Reading a nanobody interface on UPF0102 protein GX276_04495

A leucine at the end of a helix marks the site considered here, on UPF0102 protein GX276_04495 from a Clostridiaceae bacterium. Beside it lie strands bearing both hydrophobic and charged side chains. The binder is a nanobody (VHH). All structures and binding effects described here are computed, and none is measured.

Target sequence, possibly one domain of the protein: MRTLTCKQNIIKGQVAEQAAVDYLVGLGYQILARNYRVHRLGELDLIAELEGKLTVVEVKARHRADLYGGLESSITPAKLRRIRRTTSFYLQENRLMHKDVYILAIFVKIDQWGKSTELSVVPIEWR

Starting nanobody: DVQLVESGGGLVQPGGSLRLSCAASESISSFPLVAWYRQGPGEQRELVAVINTKGKALYADSVKGRFTISRDNAKNMVYLLMSNLRPEDTAVYYCNRMPSGPWGQGTQVTVSS

A model of the two together, with the target as the first chain:
């Protein structure tokens, strides 16, 4: 019964991720990984690099609910903790523990036709 | 750590213009990306404009066509020229290198009749 809604949400997530990739590549970033997952620990939407600095990017499709302060647009402390732990595994697995690491949240507004219309880039404190 | 000091904010009427300045304590010629951010009351700090070393700039959709970011590497300055200002542009404006660094105090822009 809700298969179309699930497919629509998956498509919106894919559109949002691609919009974020296009934005980062346009600024000169190299995308090192997409959807990096550590079983039972977490996943990272994008991992990108510019000038030796790694950036972990959380991508979220943004909805009209942001009209009242965007309560659903924030990264929770629990999510941030999972991001930090999963990032540590990535660094160790790829022998990158010496790298400076940063976190960005990119919120992508998707219109009723499934097209990305706006990006909001929010820097997140690593600690 | 590079120190960045924002200035040029103030009170302006709707439709008005302001130029924000950002002075860096070290050379910015090696910064691949320099950006302006803003934070309104009760809101998250969000990217407004970013510019790379080749002069390519990207803007938040809410400010496209009204704001222009520029950088002067020789003077270690970054600018944000704001025109046709609206009440929703009211915020504290910050400059920083992207993806992030230590935040300065920012400069307040207030757009009100």

Numbering runs sequentially along each chain, without an antibody scheme. Mutations are always in the nanobody, and each design is compared with the parent sequence, the best one so far.

(1) In CDR2, p.Lys56Ser is computed to be strongly unfavorable. The parent's lysine hydrogen-bonds to the backbone of target Gly26, whereas the serine variant has no reliable binding pose. Serine may be too short to reach the helix end.

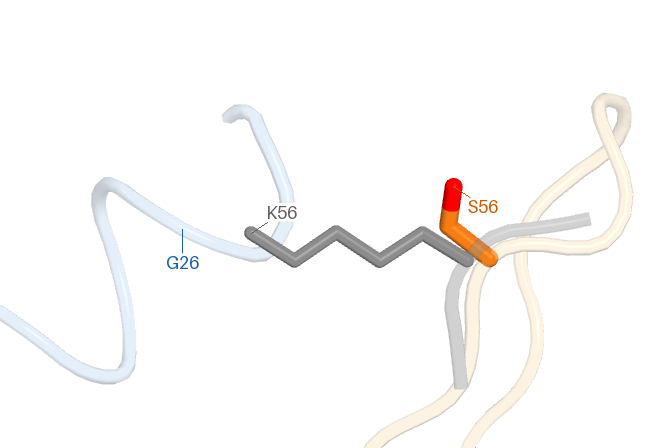
p.Lys56Ser laid onto the parent's pose near target Gly26, with the old side chain gray, the new one orange and the target blue. Only one of the repeated predictions is pictured each time, with dashes for its possible hydrogen bonds; the text goes by what most predictions agree on, which may be fewer bonds.

(2) The CDR1 mutation p.Val34Pro is computed to be favorable and enters the parent sequence. Neither valine nor proline touches the target steadily, so contacts do not explain the gain. Proline restricts the backbone and might help shape the loop.

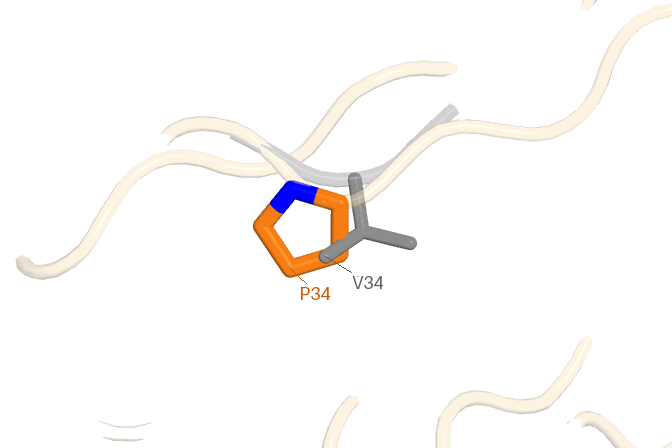
p.Val34Pro, with no target residue near enough to draw.

(3) For p.Thr53Ser in CDR2, the computed effect is neutral. Threonine only grazes target Glu51, and serine makes no lasting contact. The missing methyl group seems to matter little, and the parent keeps threonine.

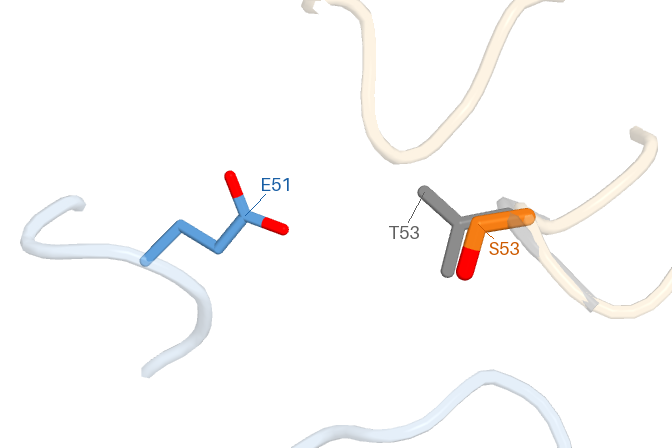
p.Thr53Ser beside target Glu51.

(4) Back in CDR2, p.Lys56Gln is computed to be highly unfavorable. Lysine rests against target Gly26 in this parent, and with glutamine no dependable pose emerges. Since serine also fails, a polar group alone appears insufficient, and lysine's reach or positive charge may be needed.

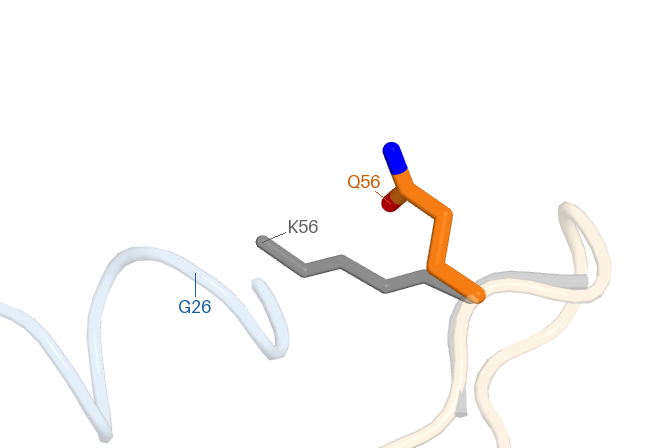
p.Lys56Gln overlaid on the parent's pose near target Gly26.

(5) A large unfavorable effect is computed for p.Leu33Ala in CDR1. The nanobody's leucine packs against a hydrophobic patch of target Leu27, Tyr29 and Leu50. Alanine probably leaves this patch underfilled, and the binding pose becomes uncertain.

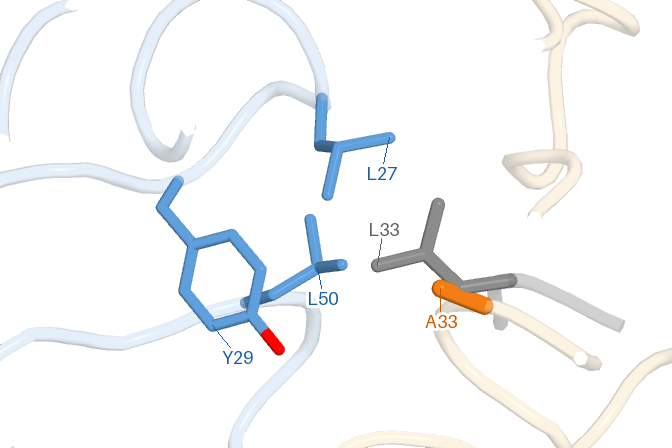
p.Leu33Ala with target Leu27, Tyr29 and Leu50.

(6) At the same position, p.Leu33Tyr is computed to be strongly unfavorable. Leucine's fit against target Leu27, Tyr29 and Leu50 gives way to an unreliable pose. With both a smaller and a larger side chain failing, shape seems to matter more than bulk.

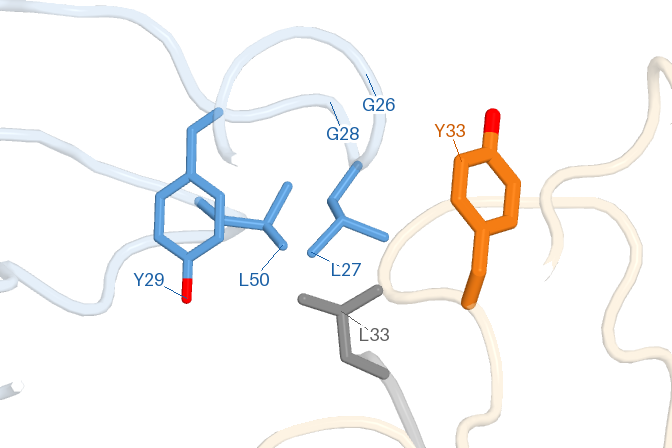
p.Leu33Tyr among target Gly26, Leu27, Gly28, Tyr29 and Leu50.

(7) In CDR3, p.Met98Thr is computed to be very unfavorable. Methionine lies against Tyr23 and Leu27 of the target helix, while threonine yields no trustworthy pose. A short, branched, partly polar side chain likely cannot cover this nonpolar surface.

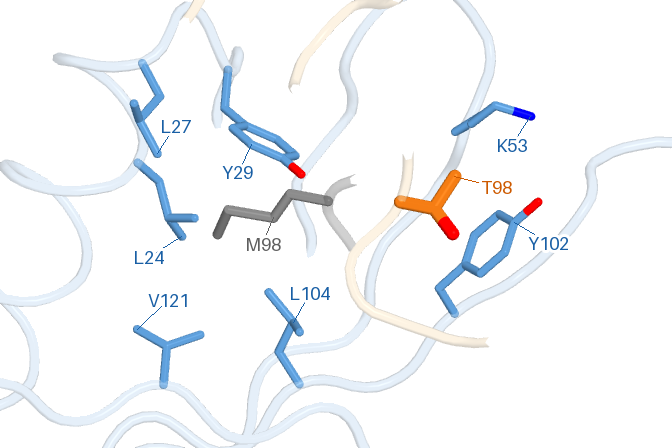
p.Met98Thr laid onto the parent's pose, with target residues including Leu27, Tyr29, Leu104 and Val121.

(8) The computed effect of p.Pro32Ala in CDR1 is favorable, and it joins the parent sequence. Alanine contacts target Leu50 and Glu51 just as proline does, and nanobody Pro99 now meets target Lys53. A less constrained CDR1 may let the nanobody settle better, although the local contacts do not show why.

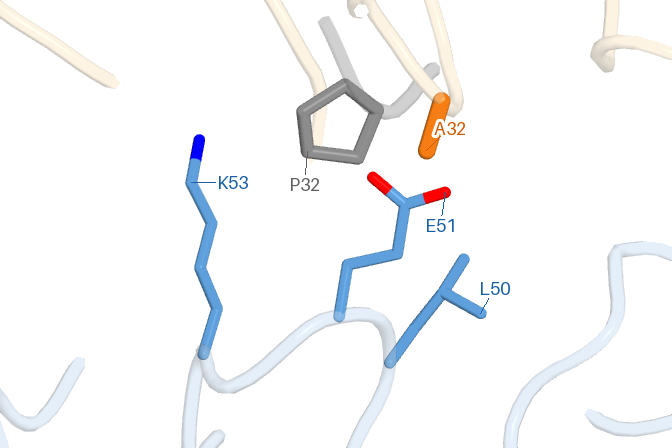
p.Pro32Ala with target Leu50, Glu51 and Lys53.

(9) Next door in CDR1, p.Leu33Asn is computed to be highly unfavorable. No convincing pose remains once the leucine facing target Leu27, Tyr29 and Leu50 is replaced. Asparagine has a similar outline but is polar. Taken with alanine and tyrosine, this suggests a need for both leucine's size and its hydrophobicity.

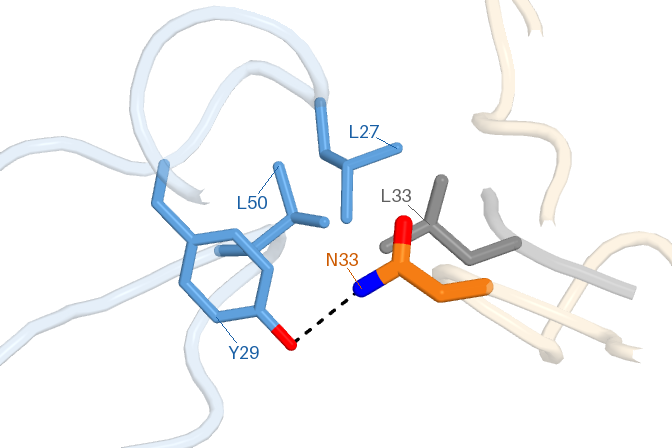
p.Leu33Asn with target Leu27, Tyr29 and Leu50.

(10) Spanning CDR2 and CDR3, p.Leu58Phe/p.Met98Phe is computed to be favorable, and both mutations are carried forward. Nanobody Phe58 keeps leucine's contacts with target Tyr23 and Leu27 and adds Gly26. Where methionine touches only target Leu27 in this parent, Phe98 also reaches Tyr29, Leu104 and Val121, bridging helix and strands.

Elsewhere, nanobody Asp61 gains a hydrogen bond to the backbone of target Leu119, and nanobody Ser100 meets target Tyr102. Nanobody Leu33 and Pro99 lose target Tyr29 and Lys53, respectively. Broader hydrophobic coverage plausibly explains the gain, but this design cannot divide the credit between the rings.

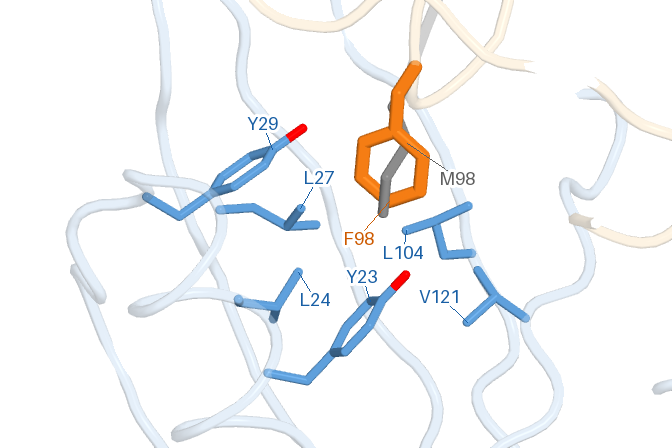
p.Met98Phe with target residues including Leu27, Tyr29, Leu104 and Val121.

(11) For p.Pro99Ile in CDR3, the computed effect is strongly unfavorable. Isoleucine retains proline's packing on target Tyr102 and Leu104 and even adds Thr55, so the contacts do not account for the loss. Proline's ring may hold CDR3 in a useful shape.

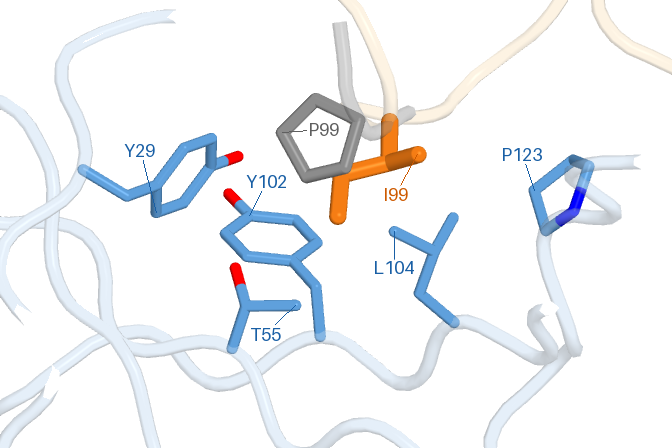
p.Pro99Ile with target residues including Thr55, Tyr102 and Leu104.

(12) In CDR1, p.Phe31Tyr is computed to make no appreciable difference. Phenylalanine only brushes target Glu51, and tyrosine has no stable contact. The added hydroxyl apparently finds no partner on the target, and the parent stands.

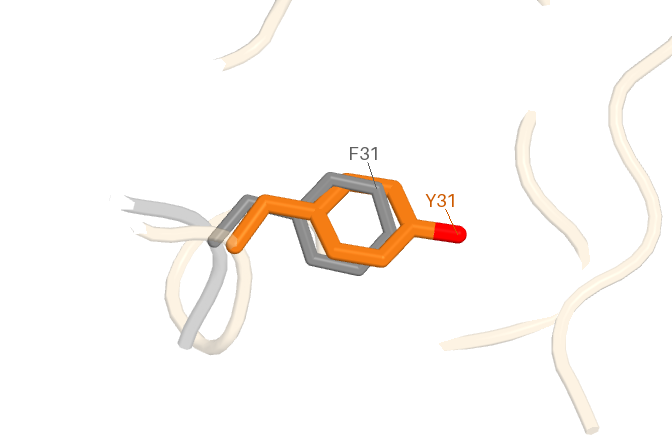
p.Phe31Tyr, with no target residue close enough to show.

(13) The CDR2 mutation p.Phe58Ser is computed to be neutral and is not kept. The ring's packing on target Tyr23, Gly26 and Leu27 shrinks to a faint touch on Tyr23, while nanobody Pro99 picks up target Thr55. That this ring is dispensable suggests Phe98 supplies most of the gain in design 10.

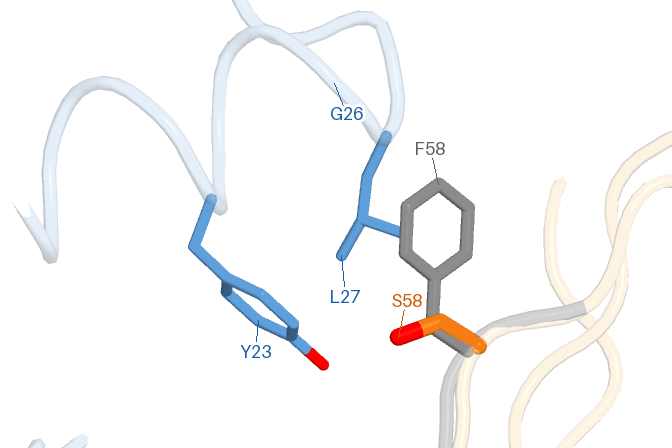
p.Phe58Ser with target Tyr23, Gly26 and Leu27.

(14) Reversing a CDR3 charge, p.Arg97Asp is computed to be favorable, and this design becomes the parent sequence. Arginine places a positive charge near target Lys53, whereas aspartate forms a salt bridge with it. Exchanging repulsion for attraction is the likely benefit.

CDR2 also engages further: its Asn52 hydrogen-bonds to the backbone of target Gly26 and leans on Leu27, and its Thr53 meets target Leu50. Nanobody Leu33 loses touch with target Leu27.

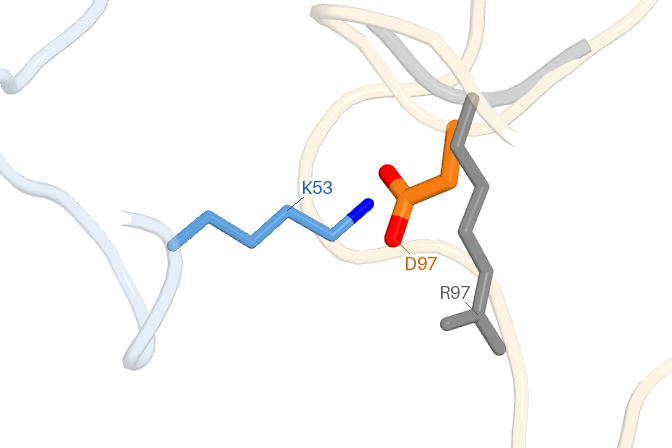
p.Arg97Asp beside target Lys53.

(15) A strongly unfavorable effect is computed for p.Phe98Ile in CDR3. Isoleucine keeps target Leu104 and Val121 but lets go of Leu27 and Tyr29, and the pose shifts. Framework Tyr37 and Gln44 leave target Pro123 and Val122, and framework Leu47 loses its backbone hydrogen bond with target Val121.

New contacts, from nanobody Leu33, Tyr37 and Gln44 to target Leu27, the Val121 backbone and Gly69, respectively, do not compensate. Like threonine, isoleucine branches near the backbone and probably lacks the reach that methionine and phenylalanine have toward the helix.

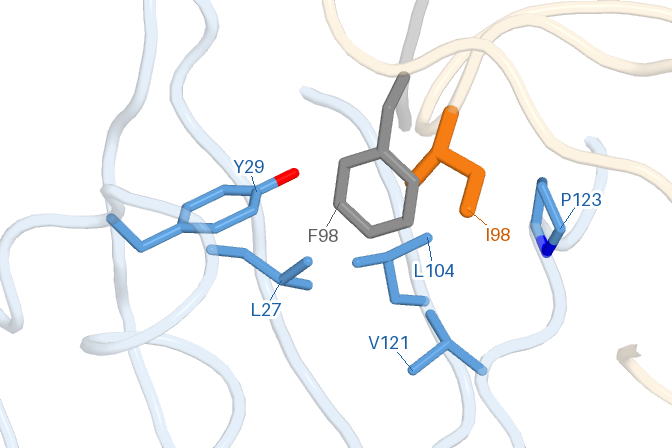
p.Phe98Ile with target Leu27, Tyr29, Leu104, Val121 and Pro123.

(16) With p.Val50Ile in CDR2, the computed outcome is essentially unchanged. Both side chains sit against target Leu27, and nanobody Leu33 regains target Tyr29. There seems to be room for the extra carbon but no reward for it, so valine stays.

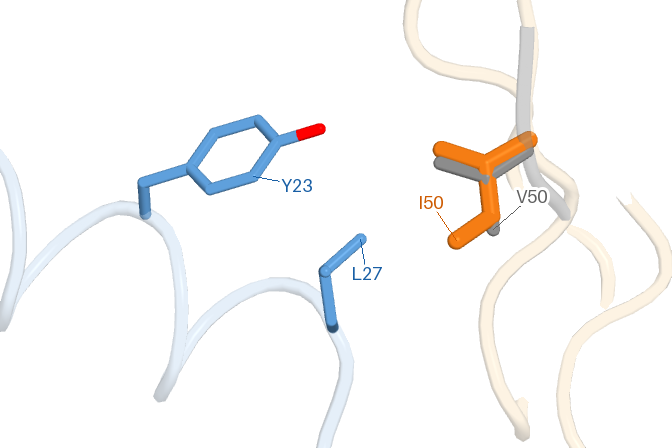
p.Val50Ile with target Tyr23 and Leu27.

(17) In CDR3, p.Asp97Pro is computed to be unfavorable. Proline gives up the salt bridge to target Lys53 and makes no steady contact, and the target contacts of nanobody Asn52 and Thr53 disappear too. Aspartate thus seems to do more than remove arginine's repulsion, though proline's backbone constraint could contribute to the loss.

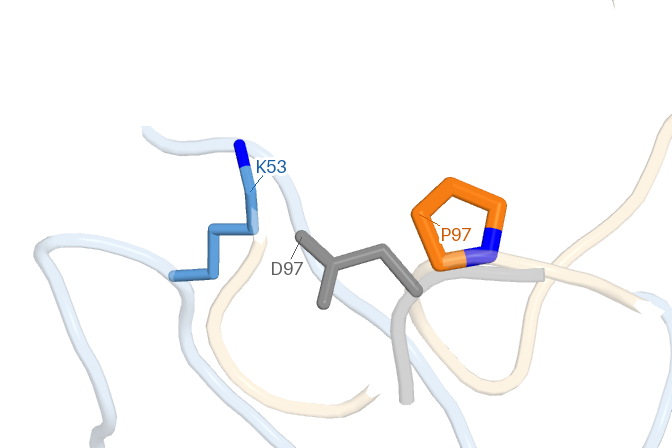
p.Asp97Pro beside target Lys53.

(18) Pairing CDR2 and CDR3 mutations, p.Thr53Ser/p.Ser100Met is computed to be neutral, and neither is retained. Nanobody position 53 trades packing on target Leu50 for a light touch on Leu27. Methionine extends serine's contact with target Tyr102 to Pro123 and Glu125. Nanobody Phe98 gains a backbone hydrogen bond to target Lys53, while nanobody Val50 loses target Leu27. These changes may cancel, or each may matter little.

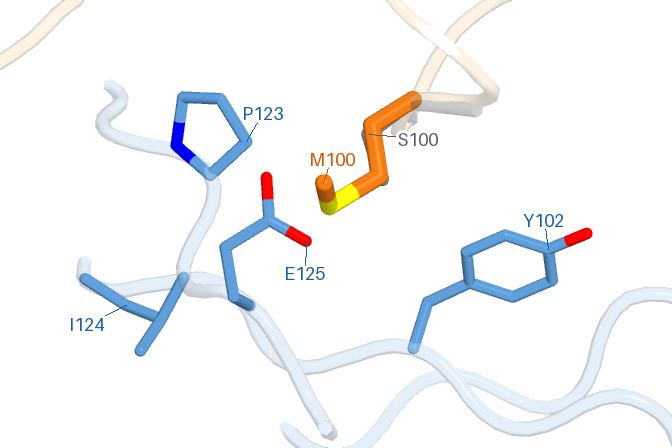
p.Ser100Met with target Tyr102, Pro123, Ile124 and Glu125.

The best overall is design 14, carrying p.Pro32Ala/p.Val34Pro/p.Leu58Phe/p.Arg97Asp/p.Met98Phe. It is computed to be far more favorable than the start, with a confidently predicted interface.

Final nanobody: DVQLVESGGGLVQPGGSLRLSCAASESISSFALPAWYRQGPGEQRELVAVINTKGKAFYADSVKGRFTISRDNAKNMVYLLMSNLRPEDTAVYYCNDFPSGPWGQGTQVTVSS

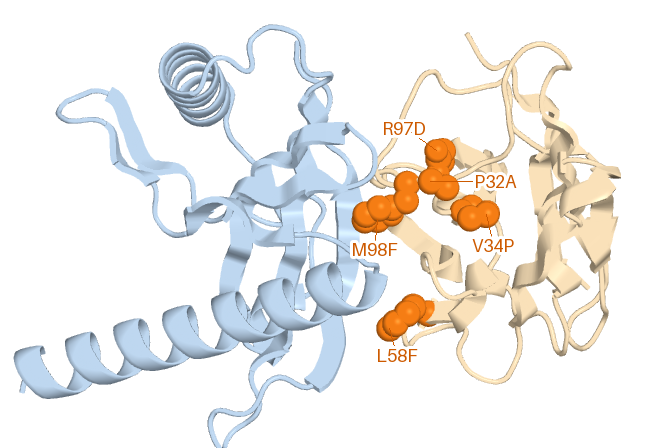
The final complex, with the target pale blue, the nanobody pale orange and the side chains that differ from the start as orange spheres.

The predictions favor a binder that covers the hydrophobic surface around target Leu27 and complements the charge of target Lys53. In CDR3, that means phenylalanine at 98 to span target Leu27, Tyr29, Leu104 and Val121, aspartate at 97 for the salt bridge, and proline at 99 against target Tyr102 and Leu104. In CDR1, they favor leucine at 33 against target Leu50, flanked by alanine and proline. In CDR2, Lys56 resists both replacements tried, although it makes no steady contact in the final model.

The framework also takes part, through residues never mutated here. Its Leu47 hydrogen-bonds backbone to backbone with target Val121, its Tyr37 and Trp103 lie against target Pro123, and Trp103 hydrogen-bonds to target Glu125.

Nanobody positions 31, 50, 53, 58 and 100 tolerate the changes tried, with no predicted gain that can be assigned to them. The predictions argue against small, polar or aromatic replacements for nanobody Leu33, threonine or isoleucine at 98, isoleucine at 99, and a positive charge facing target Lys53.